Mutating an antibody Fv against a bacterial AMP-binding enzyme C-terminal domain-containing protein

The target was a bacterial AMP-binding enzyme C-terminal domain-containing protein, possibly a single domain of it: MQLQVVEHQEPEISRTRDYLQTIHGVLNADVWTSGDKILARVEVNDWSILSDTDLRMACKKKLGAKLTPSLIMIERIIGERQRSAA

The starting Fv, numbered sequentially along each chain, was: VH: QVQLQQSAAELARPGASVKMSCKASGYTFAYKPIHWVKQRPGQGLEWIGYIYPKVDDAEYNQNFKDKTTLTADKSSSTAYMQLNSLTSEDSAVYYCARGGQLGSLDYWGQGTLVTVSA VL: DIVLTQSPASLAVSLGQRATISCRASESVSYERNKFLNWFQQTPGQPPKLLIYGASNLQSGVPARFSGSGSGTDFSLNIHPMEEDDTAMYFCQQGFLDPYTFGGGTKLEIK

Folding the sequences together gives this model.
């Protein structure tokens, strides 16, 4: 039985991922670094009006500028509530 | 019909401050950031930063952080930019633009010319 | 800062022919299918006008003779057929990382 103690990502950016996942409407968040920049991909409910600017400003307020992603890509998870006739 | 209407040209002296406006219409002002861009004659475009009216907070290009202040008034759907401690390097046209998809700037105001002279 | 290098700096194209403008980024402005490279037209005395967003998406109200392509660090704007009204400055812009940056511009005119 293996014991997993090693964090895959930098410990500080795990706080960013964890915080994003607490936000109402967020289903999942992936956060990583590219060079010295923090990037994120966030999946949200299809009813959510959250924007990338909403999430960046929330991170800035909660975690400070240093832990705020430079880029947040939002993916909306579309459910069966949508009909073919739009 | 998204429209951004900017305030009139400004003539100012070195060391002074000016404050310009960008009045938005045709969309819900609070939910889109308003970006500001500088264009000097014969020079390229420089991104200054943006104001996000929903939370009344801004992000700045480091080069403009001590030069500019970005604010918004949701009740009047108007964004403002103040330029401080003016020098001849601040003479330019300043545009406001709405943030769009994929980091774009989809609608632009007509620009406000600032001229700094003694 | 991500530097965007446009080429050529100036281009003259015969009416009806194809104009191609290149933009090279100092580092990638794409991630997977998301491309944060945008193209603007600016005629003298006017604000920039968005033509193409996300490398290849035509902005509403822009004629179909404008098209864009590319990914990563290399992008192109194409105008075909060239029309008189297309005489202007053209800029690429990245919105991938703060600060947003613009290319130095390409002056396009009728040959």
């Amino acid at each position: 039985m293996q014991l997993q103690v090693v964090e895959h990502q930098e410990p500080e950016i795990s706080r960013t991922r964890d915080y994003l996942q607490t936000i109402h409407g967020v289903l999942n968040a992936d956060v990583w670094t590219s060079g010295d920049k923090i990037l994120a991909r966030v999946e949200v409910n299809d009813w959510s009006i959250l924007s990338d600017t909403d999430l960046r400003m929330a991170c800035k307020k909660k975690l400070g500028a240093k832990l705020t992603p430079s880029l947040i890509m939002i993916e909306r998870i579309i459910g069966e509530r949508q009909r073919s006739a739009a | 019909q998204v429209q951004l209407q900017q305030s009139a040209a400004e003539l100012a002296r070195p060391g002074a401050s000016v404050k310009m406006s960008c009045k938005a219409s045709g969309y819900t002002f609070a939910y889109k950031p308003i970006h500001w861009v500088k264009q000097r004659p014969g020079q390229g475009l420089e991104w200054i930063g943006y104001i996000y009216p929903k939370v009344d907070d801004a992000e700045y290009n480091q080069n403009f952080k001590d030069k500019t202040t970005l604010t918004a008034d949701k009740s009047s759907s108007t964004a403002y930019m103040q330029l401080n401690s003016l020098t001849s390097e601040d003479s330019a046209v300043y545009y406001c633009a709405r943030g769009g998809q994929l980091g774009s700037l989809d609608y632009w105001g007509q620009g406000t010319l600032v001229t700094v002279s003694a | 800062d991500i530097v965007l290098t446009q080429s050529p700096a100036s281009l003259a194209v015969s009416l009806g022919q194809r104009a191609t403008i290149s933009c090279r980024a100092s580092e990638s402005v794409s991630y997977e299918r998301n491309k944060f490279l945008n193209w603007f037209q600016q005629t003298p005395g006017q604000p920039p006008k968005l033509l193409i967003y996300g490398a290849s998406n035509l902005q509403s109200g822009v004629p179909a003779r404008f098209s864009g392509s590319g990914s990563g660090t290399d992008f192109s704007l194409n105008i075909h057929p060239m029309e008189e009204d297309d005489t202007a400055m053209y800029f690429c812009q990245q919105g991938f990382l703060d600060p947003y940056t613009f290319g130095g511009g390409t002056k396009l005119e009728i040959k």

All structures and effects described here were computed predictions, and none was confirmed by experiment.

Round 1 made p.Tyr31Ser and p.Lys32Ile in heavy-chain CDR-H1, where Tyr31 had grazed target Ile49 and Lys32 had no stable partner. The pair was predicted to be tolerated, and the starting design remained the template, the running best on which mutations were made. Neither new residue engaged the target, so probably little was lost or gained.

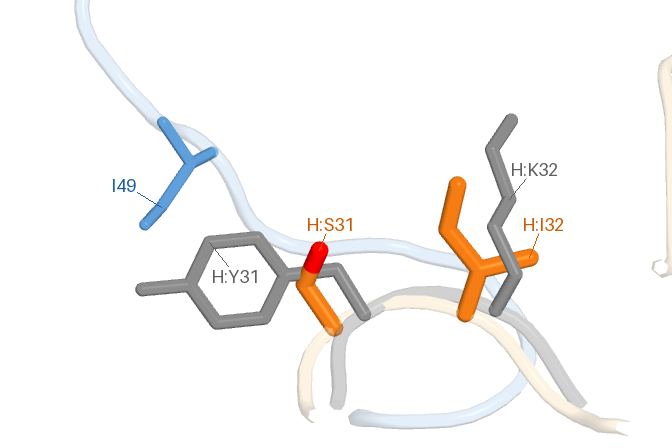
Heavy-chain p.Tyr31Ser and p.Lys32Ile near target Ile49, with old side chains gray, new ones orange and target residues blue. Dashes in these pictures mark polar contacts in a single prediction; the description keeps to bonds found in a majority of the models.

Round 2 paired heavy-chain p.Tyr31Ser with p.Val55Ser in CDR-H2, where the valine had rested against target Met57. Predicted affinity was lower, and the template stayed. No reliable pose emerged, though losing a nonpolar contact with the methionine may have contributed.

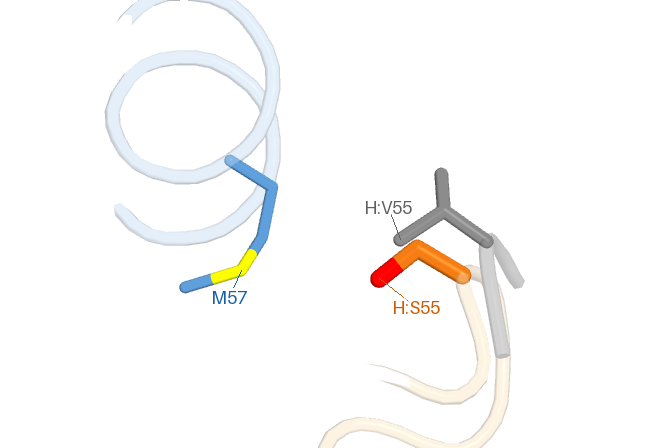
Heavy-chain p.Val55Ser beside target Met57.

Round 3 introduced light-chain p.Asn34Phe in CDR-L1 and p.Phe96Tyr in CDR-L3. The old residues had touched Met73 and Leu71, respectively, on a target strand. Predicted affinity was far higher, and this variant became the template. Phe34 reached target Ile74 as well as Met73, while Tyr96 stayed on Leu71. Fuller coverage of the hydrophobic strand may have helped, but so small a change in contacts hardly explained the size of the gain.

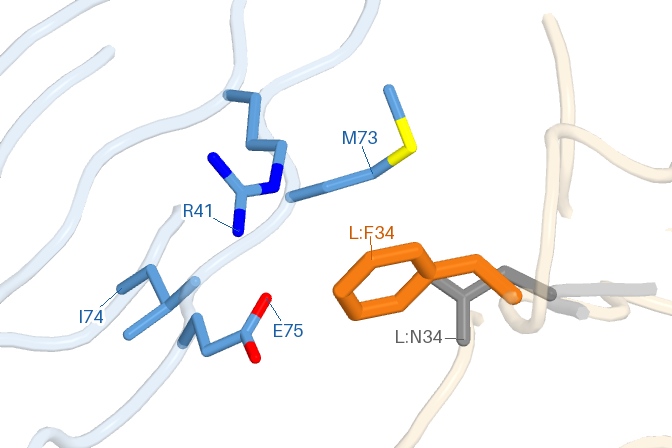
Light-chain p.Asn34Phe with target Arg41, Met73, Ile74 and Glu75.

Round 4 tried heavy-chain p.Tyr50Val and p.Asp57Leu in CDR-H2. Tyr50 had lain against Thr53 and Met57 on the target helix, while Asp57 had touched Met57 and formed a salt bridge with target Lys60. The pair was predicted to be severely damaging and was dropped. The variant could not be placed with confidence, plausibly because an aromatic surface and a charge pair disappeared together.

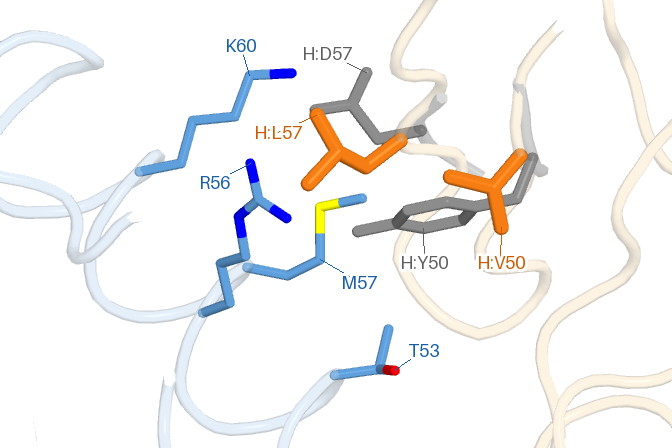
Heavy-chain p.Tyr50Val and p.Asp57Leu, overlaid on the template's pose, with target Thr53, Arg56, Met57 and Lys60.

Round 5 combined heavy-chain p.Tyr50Arg with light-chain p.Phe34Arg, replacing the ring on target Thr53 and Met57 and the ring on target Met73 and Ile74. The template was kept, as predicted affinity was much lower. No dependable pose was available, but charged side chains may have fitted these largely nonpolar patches poorly.

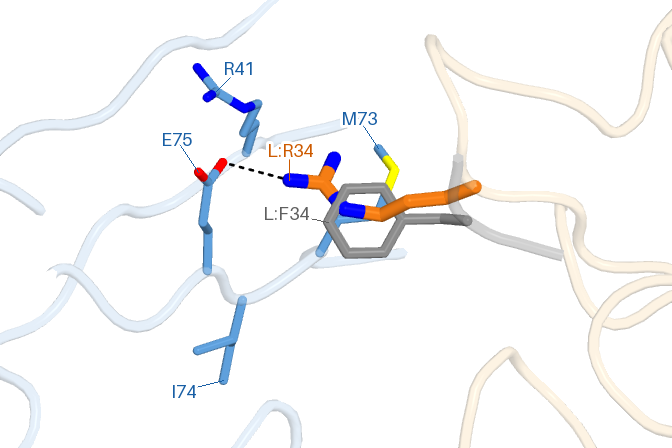
Light-chain p.Phe34Arg with target Arg41, Met73, Ile74 and Glu75.

Round 6 made heavy-chain p.Lys32Ile and p.Pro33Thr. Lys32 had lacked a lasting contact, and Pro33 had only brushed target Thr53. The pair was predicted to be advantageous and entered the template. In a shifted pose, Thr33 hydrogen-bonded to target Thr53 and Asp54, and Ile32 lay against target Ile49 and Asp54. Heavy-chain His35 gained a hydrogen bond to target Thr53, while heavy-chain Tyr52 and Lys54 lost their polar links to Asp54. Unlike proline, threonine offers a hydroxyl and a backbone NH, which probably suited this polar end of the helix, although its effect was not isolated.

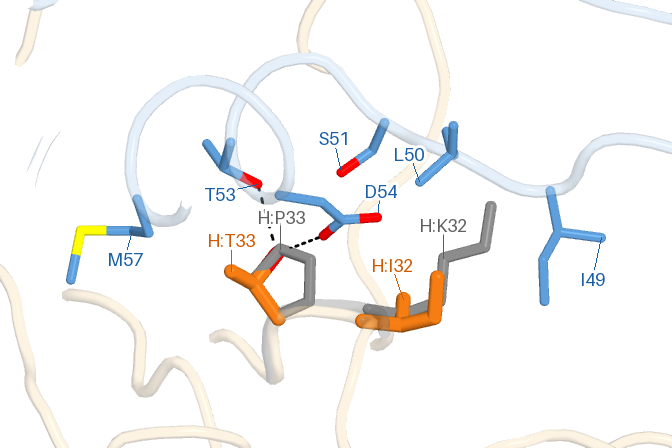
Heavy-chain p.Lys32Ile and p.Pro33Thr near target Ile49, Thr53 and Asp54, with the old binder overlaid on the new pose.

Round 7 tested heavy-chain p.Thr33Asn and light-chain p.Phe34Gln. Thr33 had bonded to target Thr53 and Asp54, and Phe34 had by then settled against target Arg41 and Met73. Predicted affinity was far lower, and neither mutation was kept. With no trustworthy pose, the cause remained uncertain, though the helix and strand contacts may both have suffered.

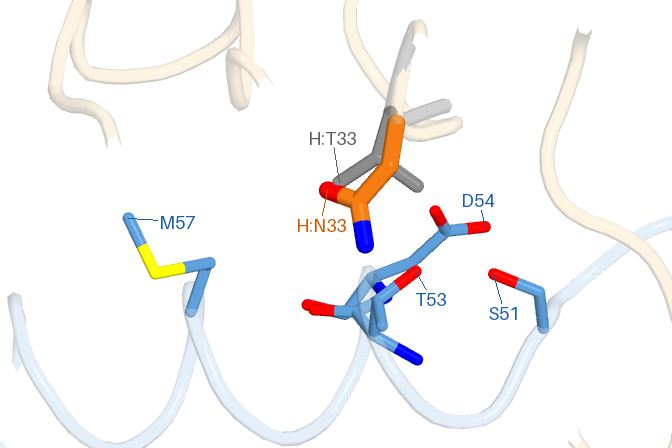
Heavy-chain p.Thr33Asn, overlaid on the template's pose, with target Ser51, Thr53, Asp54 and Met57.

Round 8 joined heavy-chain p.Thr33Asn to p.Asp57Gly, which removed the side chain touching target Met57 and Lys60. The combination was predicted to be highly damaging and was discarded. The pose moved, Asn33 bonded to target Thr53 but not Asp54, and heavy-chain Ile32 lost its contacts. Gly57 only skimmed Met57. Losing the Lys60 salt bridge along with part of the CDR-H1 network was a likely cause.

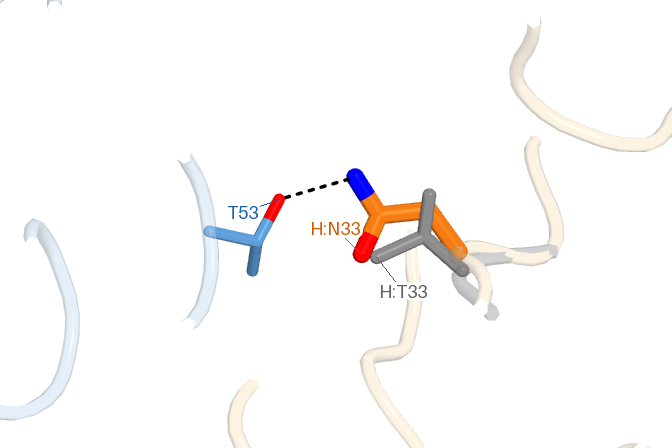
Heavy-chain p.Thr33Asn beside target Thr53, with the old binder overlaid on the new pose.

Round 9 brought heavy-chain p.Lys54Glu and p.Val55Ser into CDR-H2. In the template, Lys54 had no steady partner and Val55 leaned on Lys61 of the target helix. Predicted affinity was higher, and both mutations were carried forward. Glu54 formed a salt bridge with Lys61, and Ser55 kept touching it. Swapping a positive charge for a negative one beside a lysine plausibly helped, though the glutamate was never tried alone.

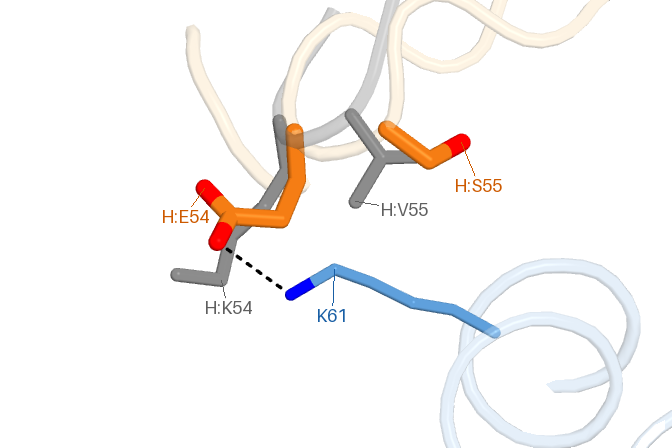
Heavy-chain p.Lys54Glu and p.Val55Ser beside target Lys61.

Round 10 made heavy-chain p.Thr33Ile and, in CDR-H3, p.Gly100Val. Thr33 had hydrogen-bonded to target Thr53 and Asp54, and Gly100 had grazed target Ser51 and Asp52. A much lower predicted affinity left the template in place. Ile33 packed against the helix and kept the backbone bond to Asp54, but the side-chain bonds vanished, as did the bond from heavy-chain His35 to Thr53. Val100 added no contacts. The missing hydroxyl was a likely cause, though valine could also have strained its loop.

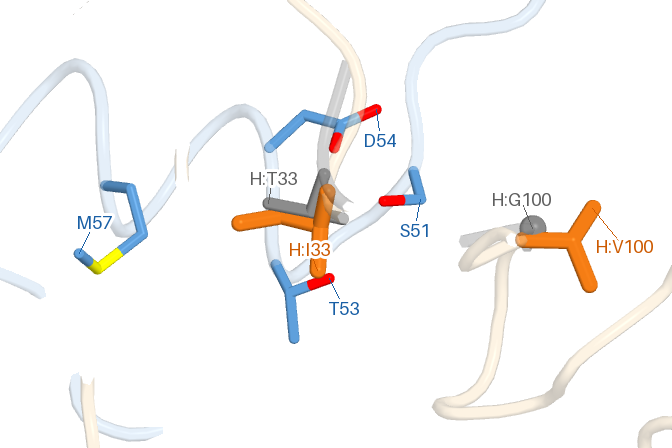
Heavy-chain p.Thr33Ile and p.Gly100Val with target Ser51, Thr53, Asp54 and Met57.

Round 11 combined heavy-chain p.Asp57Arg, at the contact with target Met57 and Lys60, and light-chain p.Phe34Pro, at the contact with target Arg41 and Met73. Together they were predicted to be severely damaging and were set aside. No convincing pose was found. Arginine may have repelled Lys60, and proline may have distorted CDR-L1.

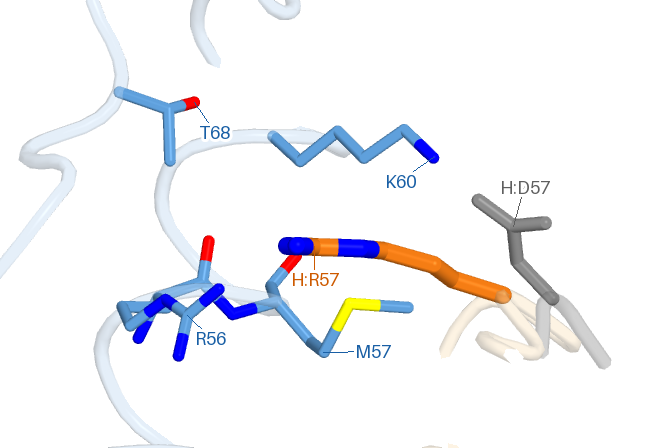
Heavy-chain p.Asp57Arg, overlaid on the template's pose, with target Arg56, Met57, Lys60 and Thr68.

Round 12 tried light-chain p.Tyr31Leu and p.Tyr96Phe. Tyr31 in CDR-L1 had spanned target Trp32, Leu39, Leu71 and Met73, and Tyr96 had touched Leu71. Predicted affinity was about the same, so the template stood. Leu31 retained only Met73, and Phe96 stayed on Leu71. Target Arg56 lost its salt bridge to light-chain Asp98 but gained a hydrogen bond with heavy-chain Tyr50. Nonpolar cover on Leu71 and Met73 appeared sufficient here.

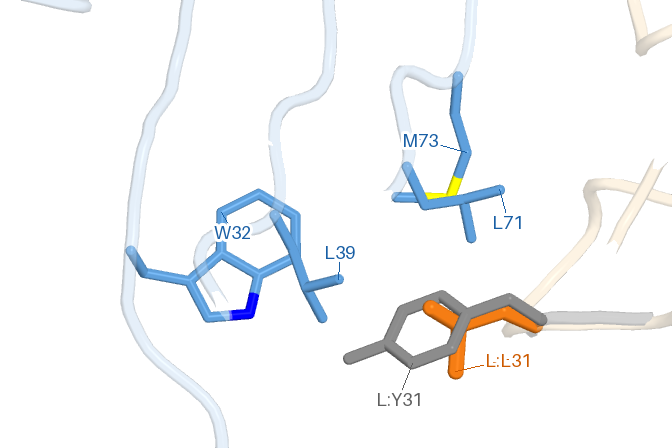
Light-chain p.Tyr31Leu with target Trp32, Leu39, Leu71 and Met73.

Round 13 introduced heavy-chain p.Ile32Arg and p.Leu102Gln. Ile32 had rested on target Ile49 and Asp54, and Leu102 in CDR-H3 had made a backbone hydrogen bond to target Asp52. The pair was predicted to be tolerated but was not adopted. Arg32 added a salt bridge to Asp54 and a bond to the Ile49 backbone, perhaps offset by lost packing, including that of heavy-chain Tyr27 on Ile49. Gln102 kept the Asp52 bond, which did not involve its side chain.

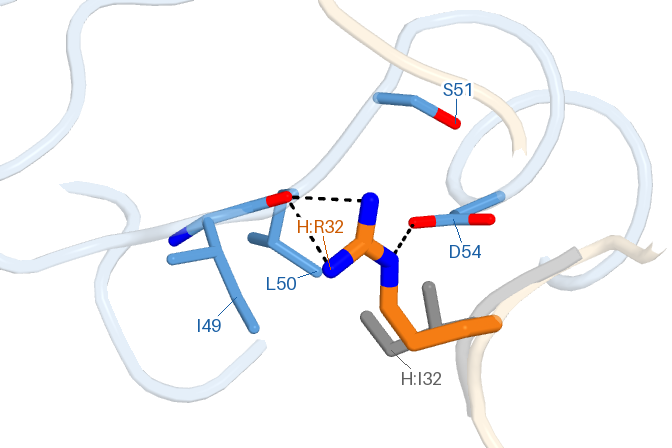
Heavy-chain p.Ile32Arg with target Ile49, Leu50, Ser51 and Asp54.

Round 14 made light-chain p.Phe34Asn and p.Asp98Gln. Phe34 had lain on target Arg41 and Met73, and Asp98 in CDR-L3 had paired with target Arg56. Predicted affinity was essentially unchanged, and the template stayed. Asn34 still touched Met73 and hydrogen-bonded to target Arg41 and Glu75. Gln98 scarcely reached Arg56, but heavy-chain Tyr50 and Glu59 engaged it instead, so new polar contacts probably made up for the losses.

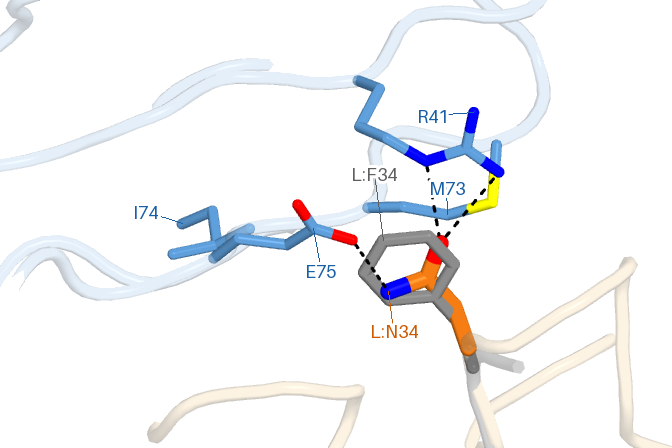
Light-chain p.Phe34Asn with target Arg41, Met73, Ile74 and Glu75.

Round 15 tested light-chain p.Tyr31Gln and p.Phe36Lys in CDR-L1. Both rings had covered target Leu71 and Met73, with Tyr31 also reaching Trp32 and Leu39. The variant was rejected with far lower predicted affinity. Gln31 kept Leu71 and Met73, but Lys36 left them for a salt bridge with target Asp52, and heavy-chain Thr33 and His35 lost their bonds to target Thr53. The new charge pair apparently could not repay those losses.

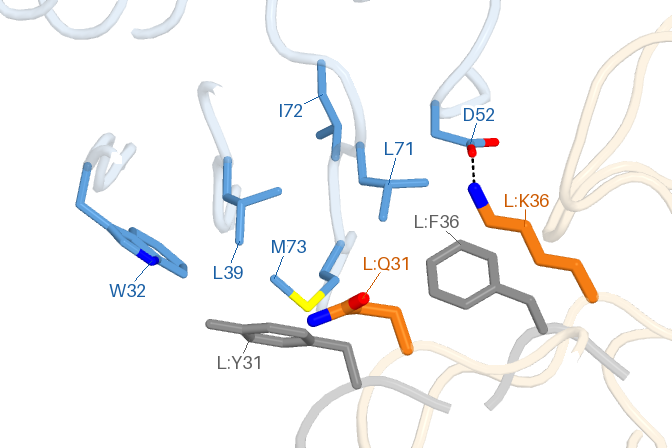
Light-chain p.Tyr31Gln and p.Phe36Lys with target Trp32, Leu39, Asp52, Leu71 and Met73.

Round 16 paired heavy-chain p.Tyr50Phe, on target Thr53 and Met57, with light-chain p.Phe36Gly, on target Leu71 and Met73. This was predicted to be strongly damaging, and the template was retained. Phe50 preserved the tyrosine's packing, whereas Gly36 made no lasting contact, and heavy-chain His35 lost its bond to Thr53. Removing the light-chain ring seemed the likelier cause, although the tyrosine hydroxyl could also have mattered.

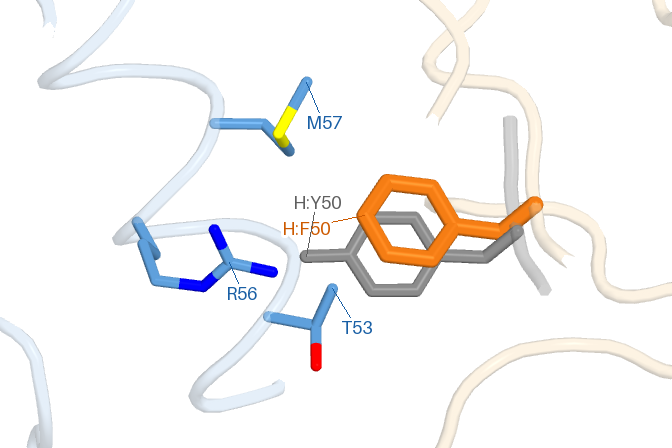
Heavy-chain p.Tyr50Phe with target Thr53, Arg56 and Met57.

Round 17 made heavy-chain p.Tyr50Ile and light-chain p.Tyr96Trp. The former tyrosine had touched target Thr53 and Met57, the latter target Leu71. Predicted affinity came out much lower, and both mutations were dropped. Ile50 lost hold of the helix, and Trp96 left Leu71 and merely brushed target Ser34. Isoleucine was perhaps too short for its site and tryptophan too bulky.

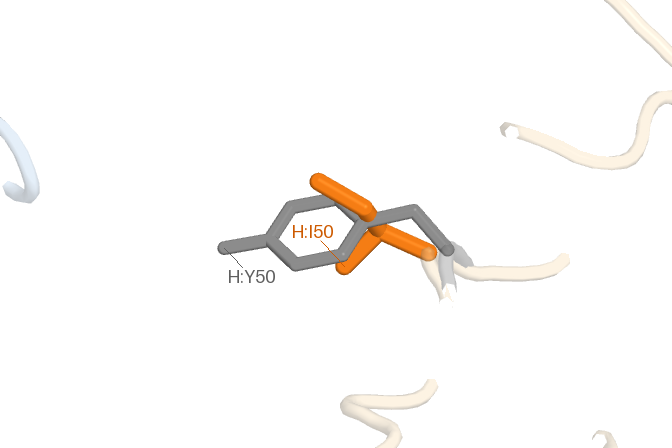
Heavy-chain p.Tyr50Ile, with the old binder overlaid on the new pose and no target residue near enough to draw.

Round 18 combined heavy-chain p.His35Leu in CDR-H1 with light-chain p.Phe34Lys. His35 had hydrogen-bonded to target Thr53, and Phe34 had rested on target Arg41 and Met73. The pair was predicted to be very damaging and was not kept. Lys34 held Met73, bonded to the target Ile74 backbone and paired with Glu75. Leu35, however, made no stable contact, and heavy-chain Thr33 also lost its bond to Thr53. Disrupting that network probably outweighed the gains, even though light-chain Tyr100 picked up a bond to Thr53.

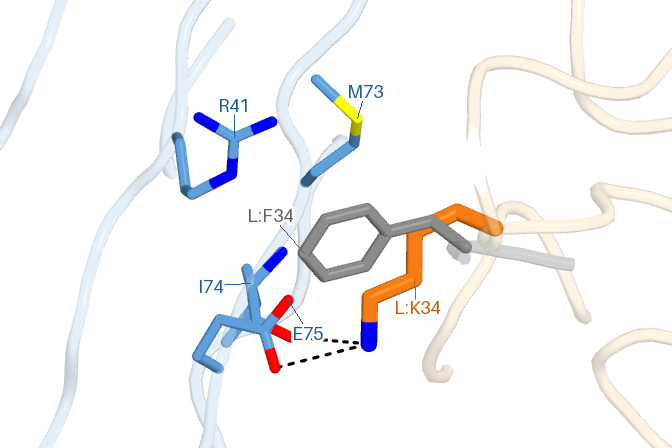
Light-chain p.Phe34Lys with target Arg41, Met73, Ile74 and Glu75.

The best design was the template from round 9, with a confidently modelled interface and far higher predicted affinity than the start. It carried heavy-chain p.Lys32Ile, p.Pro33Thr, p.Lys54Glu and p.Val55Ser, plus light-chain p.Asn34Phe and p.Phe96Tyr.

Its sequence was: VH: QVQLQQSAAELARPGASVKMSCKASGYTFAYITIHWVKQRPGQGLEWIGYIYPESDDAEYNQNFKDKTTLTADKSSSTAYMQLNSLTSEDSAVYYCARGGQLGSLDYWGQGTLVTVSA VL: DIVLTQSPASLAVSLGQRATISCRASESVSYERFKFLNWFQQTPGQPPKLLIYGASNLQSGVPARFSGSGSGTDFSLNIHPMEEDDTAMYFCQQGYLDPYTFGGGTKLEIK

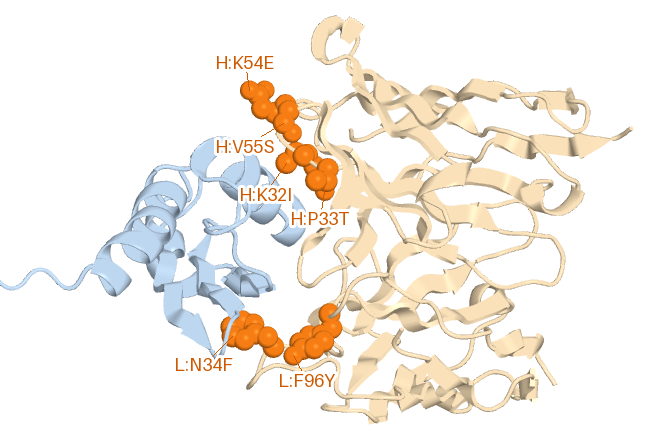
The whole final complex, with the target pale blue, the binder pale orange and side chains that differ from the start as orange spheres.

Along the target helix, the predictions favored hydrogen bonding and complementary charge from the heavy chain. That meant Thr33 and His35 at target Thr53, with Thr33 also reaching Asp54, and a tyrosine at position 50 over target Thr53 and Met57. It also meant acids at positions 57 and 59 facing target Lys60, and at 54 facing Lys61. On the target strands they favored light-chain aromatic cover of Leu71 and Met73, notably Phe36, with tyrosine or phenylalanine at 96. There was room for leucine at light-chain 31, asparagine at 34 and glutamine at 98, and for arginine at heavy-chain 32 and glutamine at 102.

Because mutations came in pairs, each single-position preference remained an inference. With that caution, the predictions favored avoiding replacement of heavy-chain Thr33, His35, Tyr50 or Asp57, tryptophan at light-chain 96, and positive charge at light-chain 34 or 36, while keeping the ring of light-chain Phe36 on the hydrophobic strand.